Target, acetyl-CoA synthetase from Desulfitobacterium (possibly a single domain): MGGAQIALAHERDMWDGILPDGFTSGQNPISYYQLESVLLEYPQILEAGVVARHDENYQCQILSVYLALQEQPTNEEAHQRFVEEVIDYVQSHFELRCPIDVKIKDKLPMTRSGKILRTVLAKLN

Starting minibinder and first reference: SREERERRVREFMIPGIREFYAMINIGFPKEGPLSEEEMRATIARLEERYPVVYEILLARAREEVANQ

The two are predicted to dock like this:
């Protein structure tokens, strides 16, 4: 890493980089696998898939967190509480300040071996 | 007056906040008009939770009010 590379990385502390298998928050690379592993510590979560994108309207990185759950939340309040809990946990654990969009799905796109299909995941609503 | 401008700024911020929460699938703000107390609480919560988005929406609202 040359001096110019370090200077650019310092300027980029205000916005994150996106990588094929993860992203950078501040100066620390974080893999999607690390996030998914942490999420799967919740017994309620059967499957977890994470992708990052840059949002031009808000000029920031947004993390999309897709979850398949053991049980659906019973009402809108329970849904909101669970979503906020997940967001708080992820942001605290990885020291993230970017918006996190949590989406609950019946099943996530995976290979037969159980690997997340990132390109398909990135296209989900 | 300054107080009227600040109230207009809050009013202009609310639609932007609704749009942002819809984008990240959070079930807030509530449907329909917000009271003055509800608007202040909504904006304070945005500032606390999403400070980058707060600054962008505040700047947009101030610019909109200044163009009136």
């Amino acid at each position: 890493m040359g001096g110019a590379q370090i200077a650019l990385a310092h300027e980029r502390d205000m916005w994150d980089g996106i990588l094929p298998d993860g992203f950078t928050s501040g100066q620390n690379p974080i893999s999607y696998y690390q996030l998914e592993s942490v999420l799967l510590e919740y017994p309620q979560i059967l499957e977890a898939g994470v992708v990052a994108r840059h949002d031009e309207n808000y000029q920031c990185q947004i993390l999309s967190v897709y979850l398949a759950l053991q049980e659906q939340p019973t009402n809108e309040e329970a849904h909101q509480r669970f979503v906020e809990e997940v967001i708080d946990y992820v942001q605290s654990h990885f020291e993230l300040r970017c918006p996190i969009d949590v989406k609950i799905k019946d099943k996530l796109p995976m290979t037969r071996s159980g690997k997340i299909l990132r390109t398909v995941l990135a296209k989900l609503n | 007056s300054r107080e009227e401008r600040e109230r207009r700024v809050r009013e202009f911020m609310i639609p932007g906040i609704r749009e942002f929460y819809a984008m990240i699938n959070i079930g807030f703000p509530k449907e329909g008009p917000l009271s003055e107390e509800e608007m202040r609480a909504t904006i304070a919560r945005l500032e606390e939770r999403y400070p980058v988005v707060y600054e962008i929406l505040l700047a947009r609202a101030r610019e909109e009010v200044a163009n009136q």

Every structure and binding outcome here was computed, not measured.

## Trial 1: positions 25 and 27

Mutating N to I at position 25 and G to N at position 27 was predicted to weaken binding greatly. In the reference, binder N25 hydrogen-bonded to target D101, and binder G27 grazed target Q80. The variant could not be placed reliably. Isoleucine cannot make that side-chain bond, a plausible cost, though neither mutation was isolated.

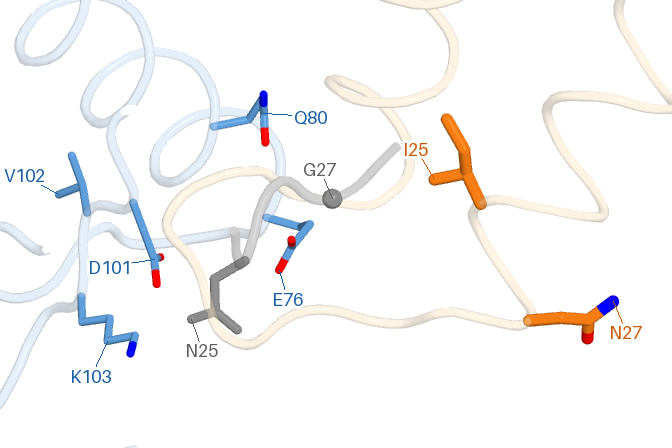
N25I and G27N overlaid on the reference pose near target Q80 and D101, with old side chains gray, new ones orange and target residues blue. Here and below, any dashes link polar atoms that lie close in one sampled model; the text follows the consensus of the predictions, so the two can differ.

## Trial 2: position 56

With I to W at position 56, the design ranked far worse than the reference. I56, in the binder's third helix, had rested against target Y58. No dependable pose emerged with tryptophan, suggesting that its large ring did not fit there.

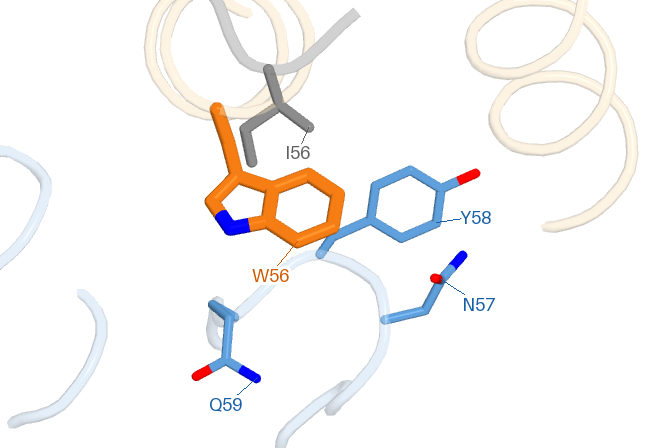
I56W beside target N57, Y58 and Q59.

## Trial 3: positions 27 and 60

Predicted binding was weaker after G to K at position 27 and R to A at position 60. Binder R60 had hydrogen-bonded to both the backbone and side chain of target N57, which alanine's methyl group cannot do. That loss may have mattered, but the pose was uncertain and the lysine could also have contributed.

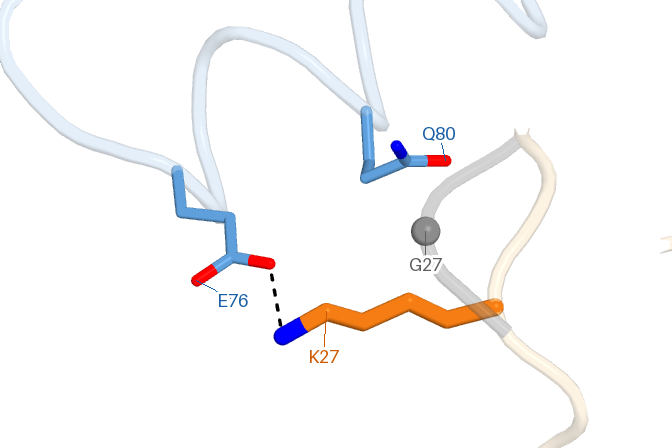
G27K near target E76 and Q80.

## Trial 4: position 49

The mutation R to Y at position 49 was predicted to be damaging. From the binder's second helix, R49 had formed a salt bridge with target D88 and a hydrogen bond with target Q91. The variant's placement was unresolved, but losing a positive charge opposite an aspartate was a likely cause.

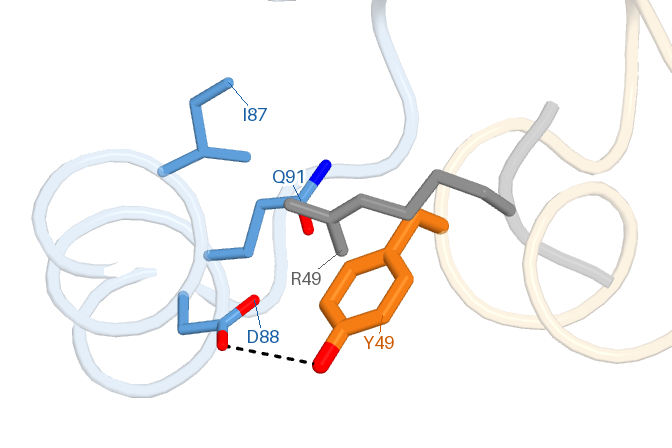
R49Y with target I87, D88 and Q91.

## Trial 5: position 2

Changing R to E at position 2 was predicted to be tolerated, ranking about level with the reference. Neither side chain made lasting contact with the target, probably explaining why the charge reversal mattered so little. The starting design remained the reference.

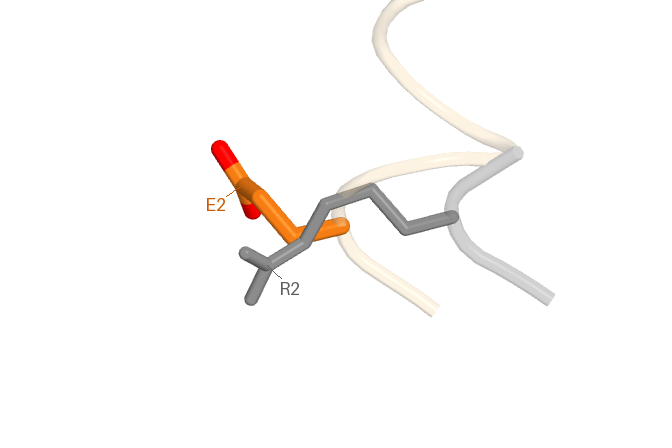
R2E, with no target residue near enough to draw.

## Trial 6: positions 19 and 24

Together, E to M at position 19 and I to N at position 24 ranked far worse. In the binder's first helix, E19 had only brushed target Y58, whereas I24 had packed against target D101. No reliable complex was obtained. Position 24's closer contact made it the likelier source, although the pair left this open.

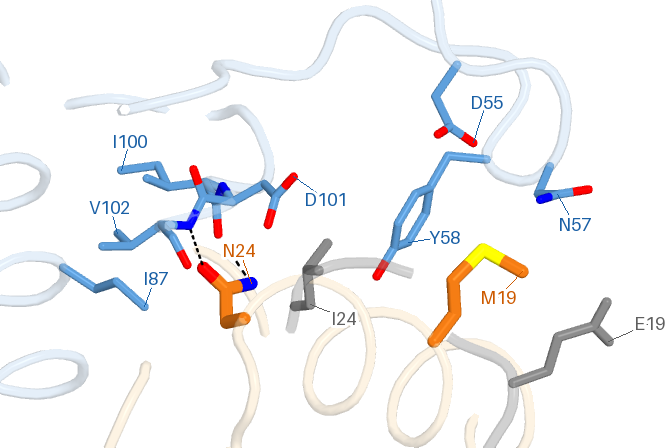
E19M and I24N among target residues including Y58, I100 and D101.

## Trial 7: positions 27 and 56

The combination of G to R at position 27 and I to V at position 56 was predicted to strengthen binding, and became the reference. Where glycine had scarcely reached target Q80, binder R27 lay against it and made a backbone hydrogen bond. Binder N25 gained a backbone bond to the same glutamine. Packing at binder position 56 shifted from target Y58 to Q59. A better-anchored loop could explain the gain, but valine's share was unknown.

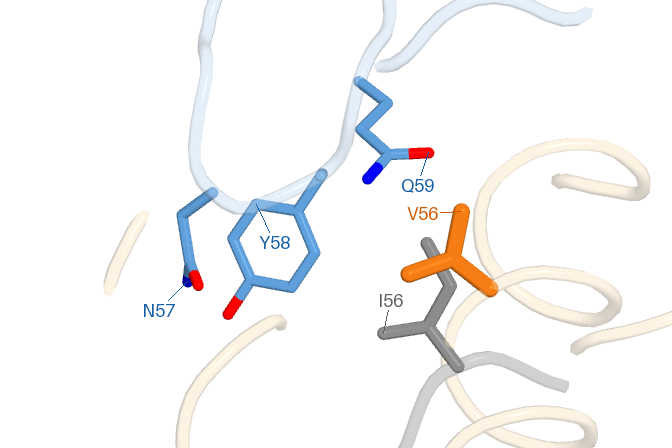
I56V next to target N57, Y58 and Q59.

## Trial 8: positions 19 and 23

A variant with E to P at position 19 and M to S at position 23 ranked worse than the new reference. Binder M23 had leaned on target Y58 and I62, while serine only skimmed target Y58 and D101. Position 19 stayed marginal, but proline lacks a backbone amide hydrogen and could have strained the first helix. This trial alone could not separate the two effects.

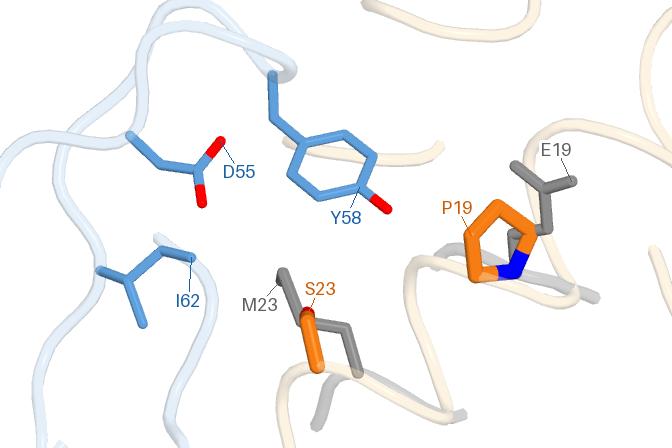
E19P and M23S near target D55, Y58 and I62.

## Trial 9: positions 19 and 27

Introducing E to M at position 19 and R to A at position 27 gave weaker predicted binding. Binder A27 still sat against target Q80 but lacked the backbone hydrogen bond, while position 19 kept its faint contact with target Y58. Arginine may have held the loop in a shape suited to that bond, though a cost from methionine was not excluded.

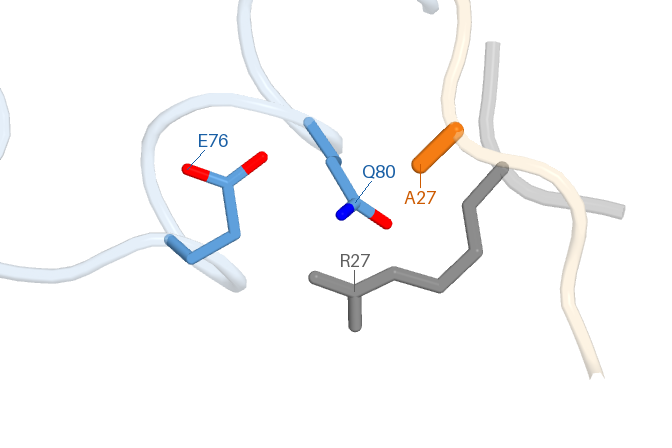
R27A beside target E76 and Q80.

## Trial 10: positions 52 and 53

Mutating V to D at position 52 and V to P at position 53 was predicted to be severely damaging. These third-helix valines had packed against target C60 and Y58, respectively, and the variant had no trustworthy pose. A charge at a nonpolar contact, a helix distorted by proline, or both could have been responsible.

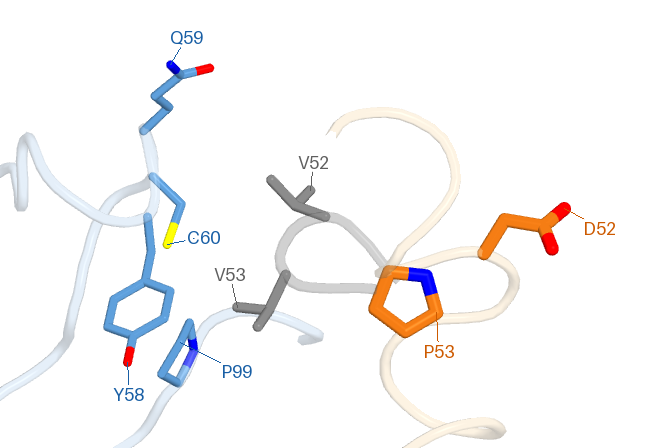
V52D and V53P overlaid on the reference pose near target Y58, C60 and P99.

## Trial 11: positions 26 and 27

After I to N at position 26 and R to W at position 27, predicted binding was much weaker. Binder I26 had made a hydrophobic contact with target I87, and binder R27 had engaged target Q80. The new arrangement was uncertain. Polar asparagine probably suited the nonpolar partner poorly, and tryptophan may have crowded the loop.

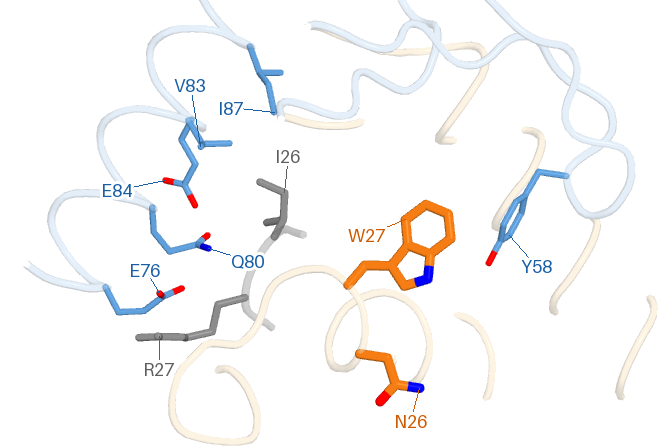
I26N and R27W overlaid on the reference pose near target Q80, V83, E84 and I87.

## Trial 12: position 24

On its own, I to K at position 24 ranked far worse. Binder I24 had lain against target D101, yet offering that aspartate a positive partner yielded no reliable pose. The site appeared to favor nonpolar packing over charge pairing, consistent with the asparagine variant in trial 6.

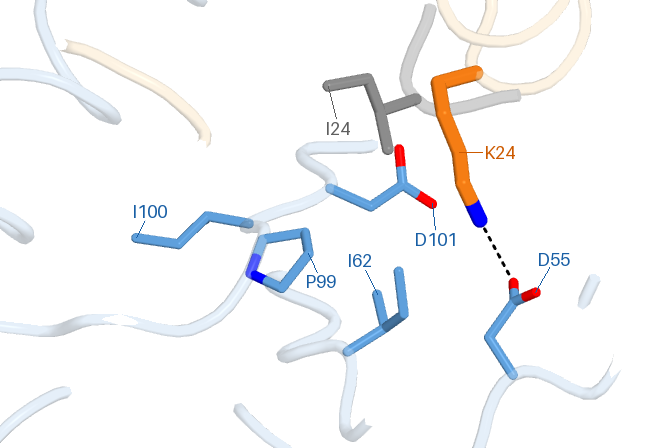
I24K with target I62, P99, I100 and D101.

## Trial 13: position 26

Changing I to E at position 26 was predicted to weaken binding sharply. Packing against target I87 disappeared, and the glutamate found no stable partner. Binder I24 also lost its contact with target D101, and binder R27 its backbone bond to target Q80. A negative charge at this hydrophobic spot, near target E84, seemed to unseat the neighboring residues too.

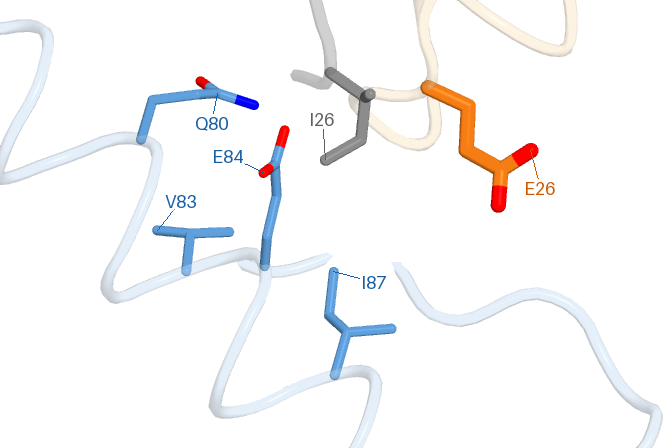
I26E near target Q80, V83, E84 and I87.

## Trial 14: position 23

The single mutation M to S at position 23 ranked better and was carried into the reference. Methionine's packing against target Y58 and I62 gave way to light contact with target Y58 and D101, while binder I24 gained packing against target P99. The smaller side chain may have let its neighbor settle in. This result also implicated proline in the decline in trial 8.

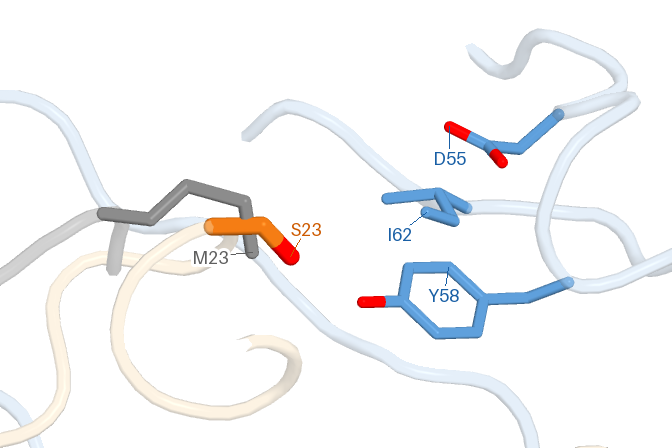
M23S beside target D55, Y58 and I62.

## Trial 15: positions 51 and 60

Predicted binding was far weaker with P to D at position 51 and R to Y at position 60. Binder P51 had rested on target R97, and binder R60 had hydrogen-bonded to target N57. The variant could not be positioned with confidence. As in trial 3, losing the arginine's bonds was a possible cause, but removing proline might also have altered the start of the third helix.

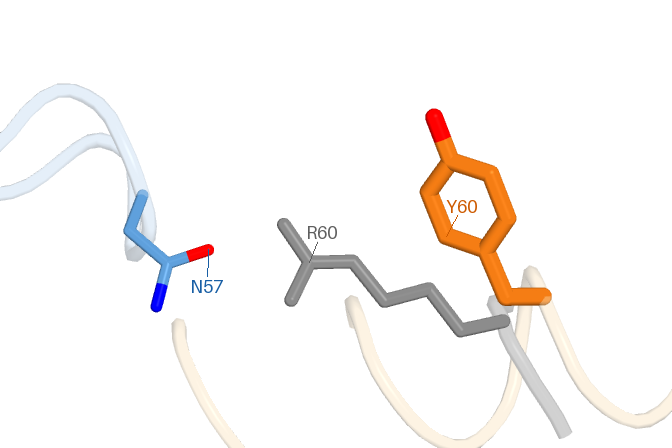
R60Y overlaid on the reference pose beside target N57.

## Trial 16: positions 16 and 26

Pairing G to E at position 16 with I to L at position 26 was predicted to be advantageous, and both joined the reference. Binder L26 preserved the hydrophobic contact with target I87, and position 16 still only grazed target Y58. Elsewhere, binder L57 gained packing against that tyrosine. Leucine may have fitted better, or replacing glycine may have steadied the first helix; the contacts did not settle which.

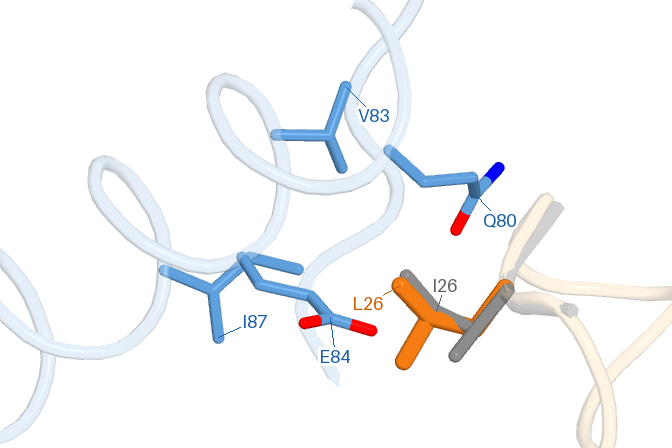
I26L with target Q80, V83, E84 and I87.

## Trial 17: position 25

With N to A at position 25, the design ranked worse. Binder N25 had made a hydrogen bond to target D101 and a backbone bond to target Q80, whereas alanine hardly reached either. The asparagine therefore appeared useful as a link between a target strand and a target helix.

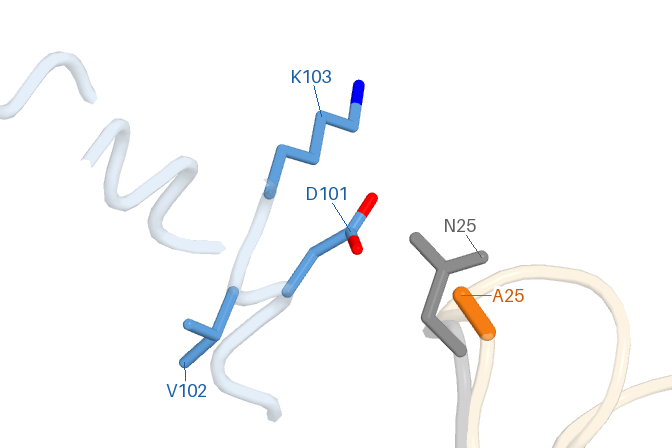
N25A near target D101, V102 and K103.

## Trial 18: positions 20 and 26

The mutations F to I at position 20 and L to Y at position 26 were predicted to be highly damaging. Binder F20 had packed against target Y58 and P99, with a backbone hydrogen bond to the tyrosine. No convincing pose remained. Isoleucine may have been a poor substitute for the flat ring, or binder Y26 too bulky beside target I87.

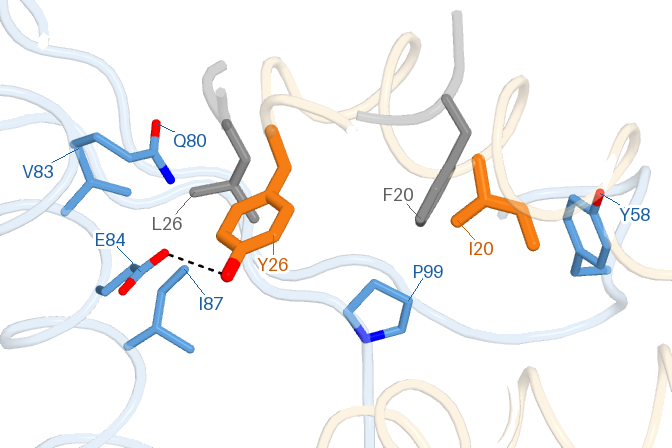
F20I and L26Y among target residues including Y58, I87 and P99.

## Trial 19: positions 24 and 49

Combining I to K at position 24 with R to H at position 49 ranked far worse. Binder I24 had contacted target P99 and D101, and binder R49 had bonded to target D88 and Q91. The variant's pose was unreliable. Lysine alone had been very costly in trial 12, and the shorter, mostly neutral histidine was unlikely to preserve the salt bridge.

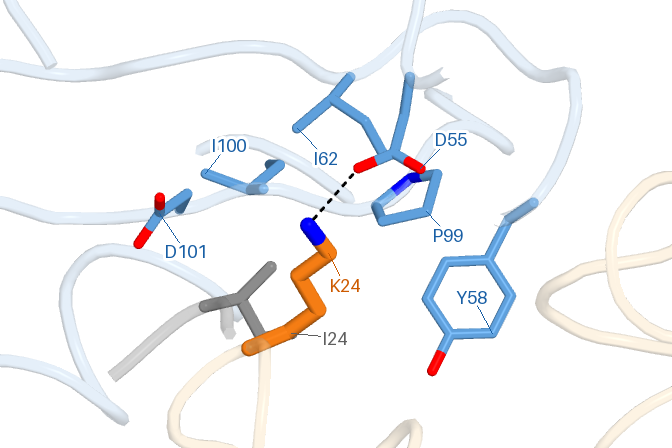
I24K near target Y58, I62, P99 and D101.

## Final design

The reference from trial 16 was the best overall, ranking far better than the start, with a confidently predicted interface. It carried G to E at position 16, M to S at 23, I to L at 26, G to R at 27 and I to V at 56.

Final sequence: SREERERRVREFMIPEIREFYASINLRFPKEGPLSEEEMRATIARLEERYPVVYEVLLARAREEVANQ

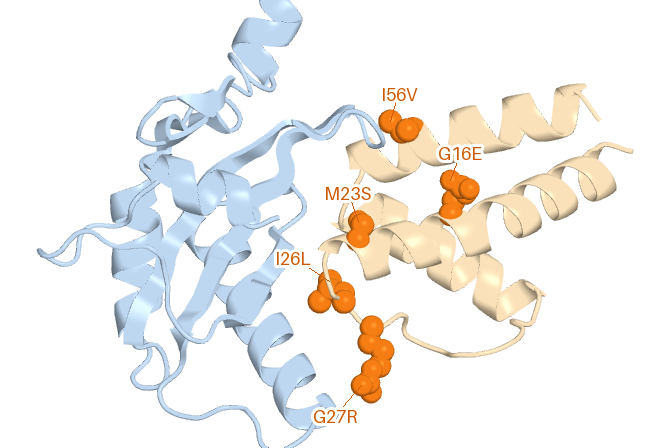
The final complex, with the target pale blue, the binder pale orange and side chains that differ from the start as orange spheres.

## What the predictions favored

The predictions favored nonpolar binder side chains against the target's loops and adjoining strands. Aromatic F20 met target Y58 and P99, and branched I24 met target P99 and D101. Binder V52, V53, V56 and L57 covered target Y58 through C60, while binder Y50 and P51 lay along target R97 through P99.

In the binder's loop, the preferred set was asparagine at 25 to bond with target D101, an aliphatic residue such as leucine at 26 against target I87, and arginine at 27 against target Q80. Binder R49 supplied a positive charge for target D88, and binder R60 supplied hydrogen bonds for target N57. Small serine outranked methionine at 23 despite making less contact itself.

The clearest things to avoid were lysine at 24, alanine at 25, glutamate at 26, tyrosine at 49 and tryptophan at 56. Introducing proline into a helix also looked unfavorable, although that inference, like the preferences at 20, 27 and 60, rested on paired mutations.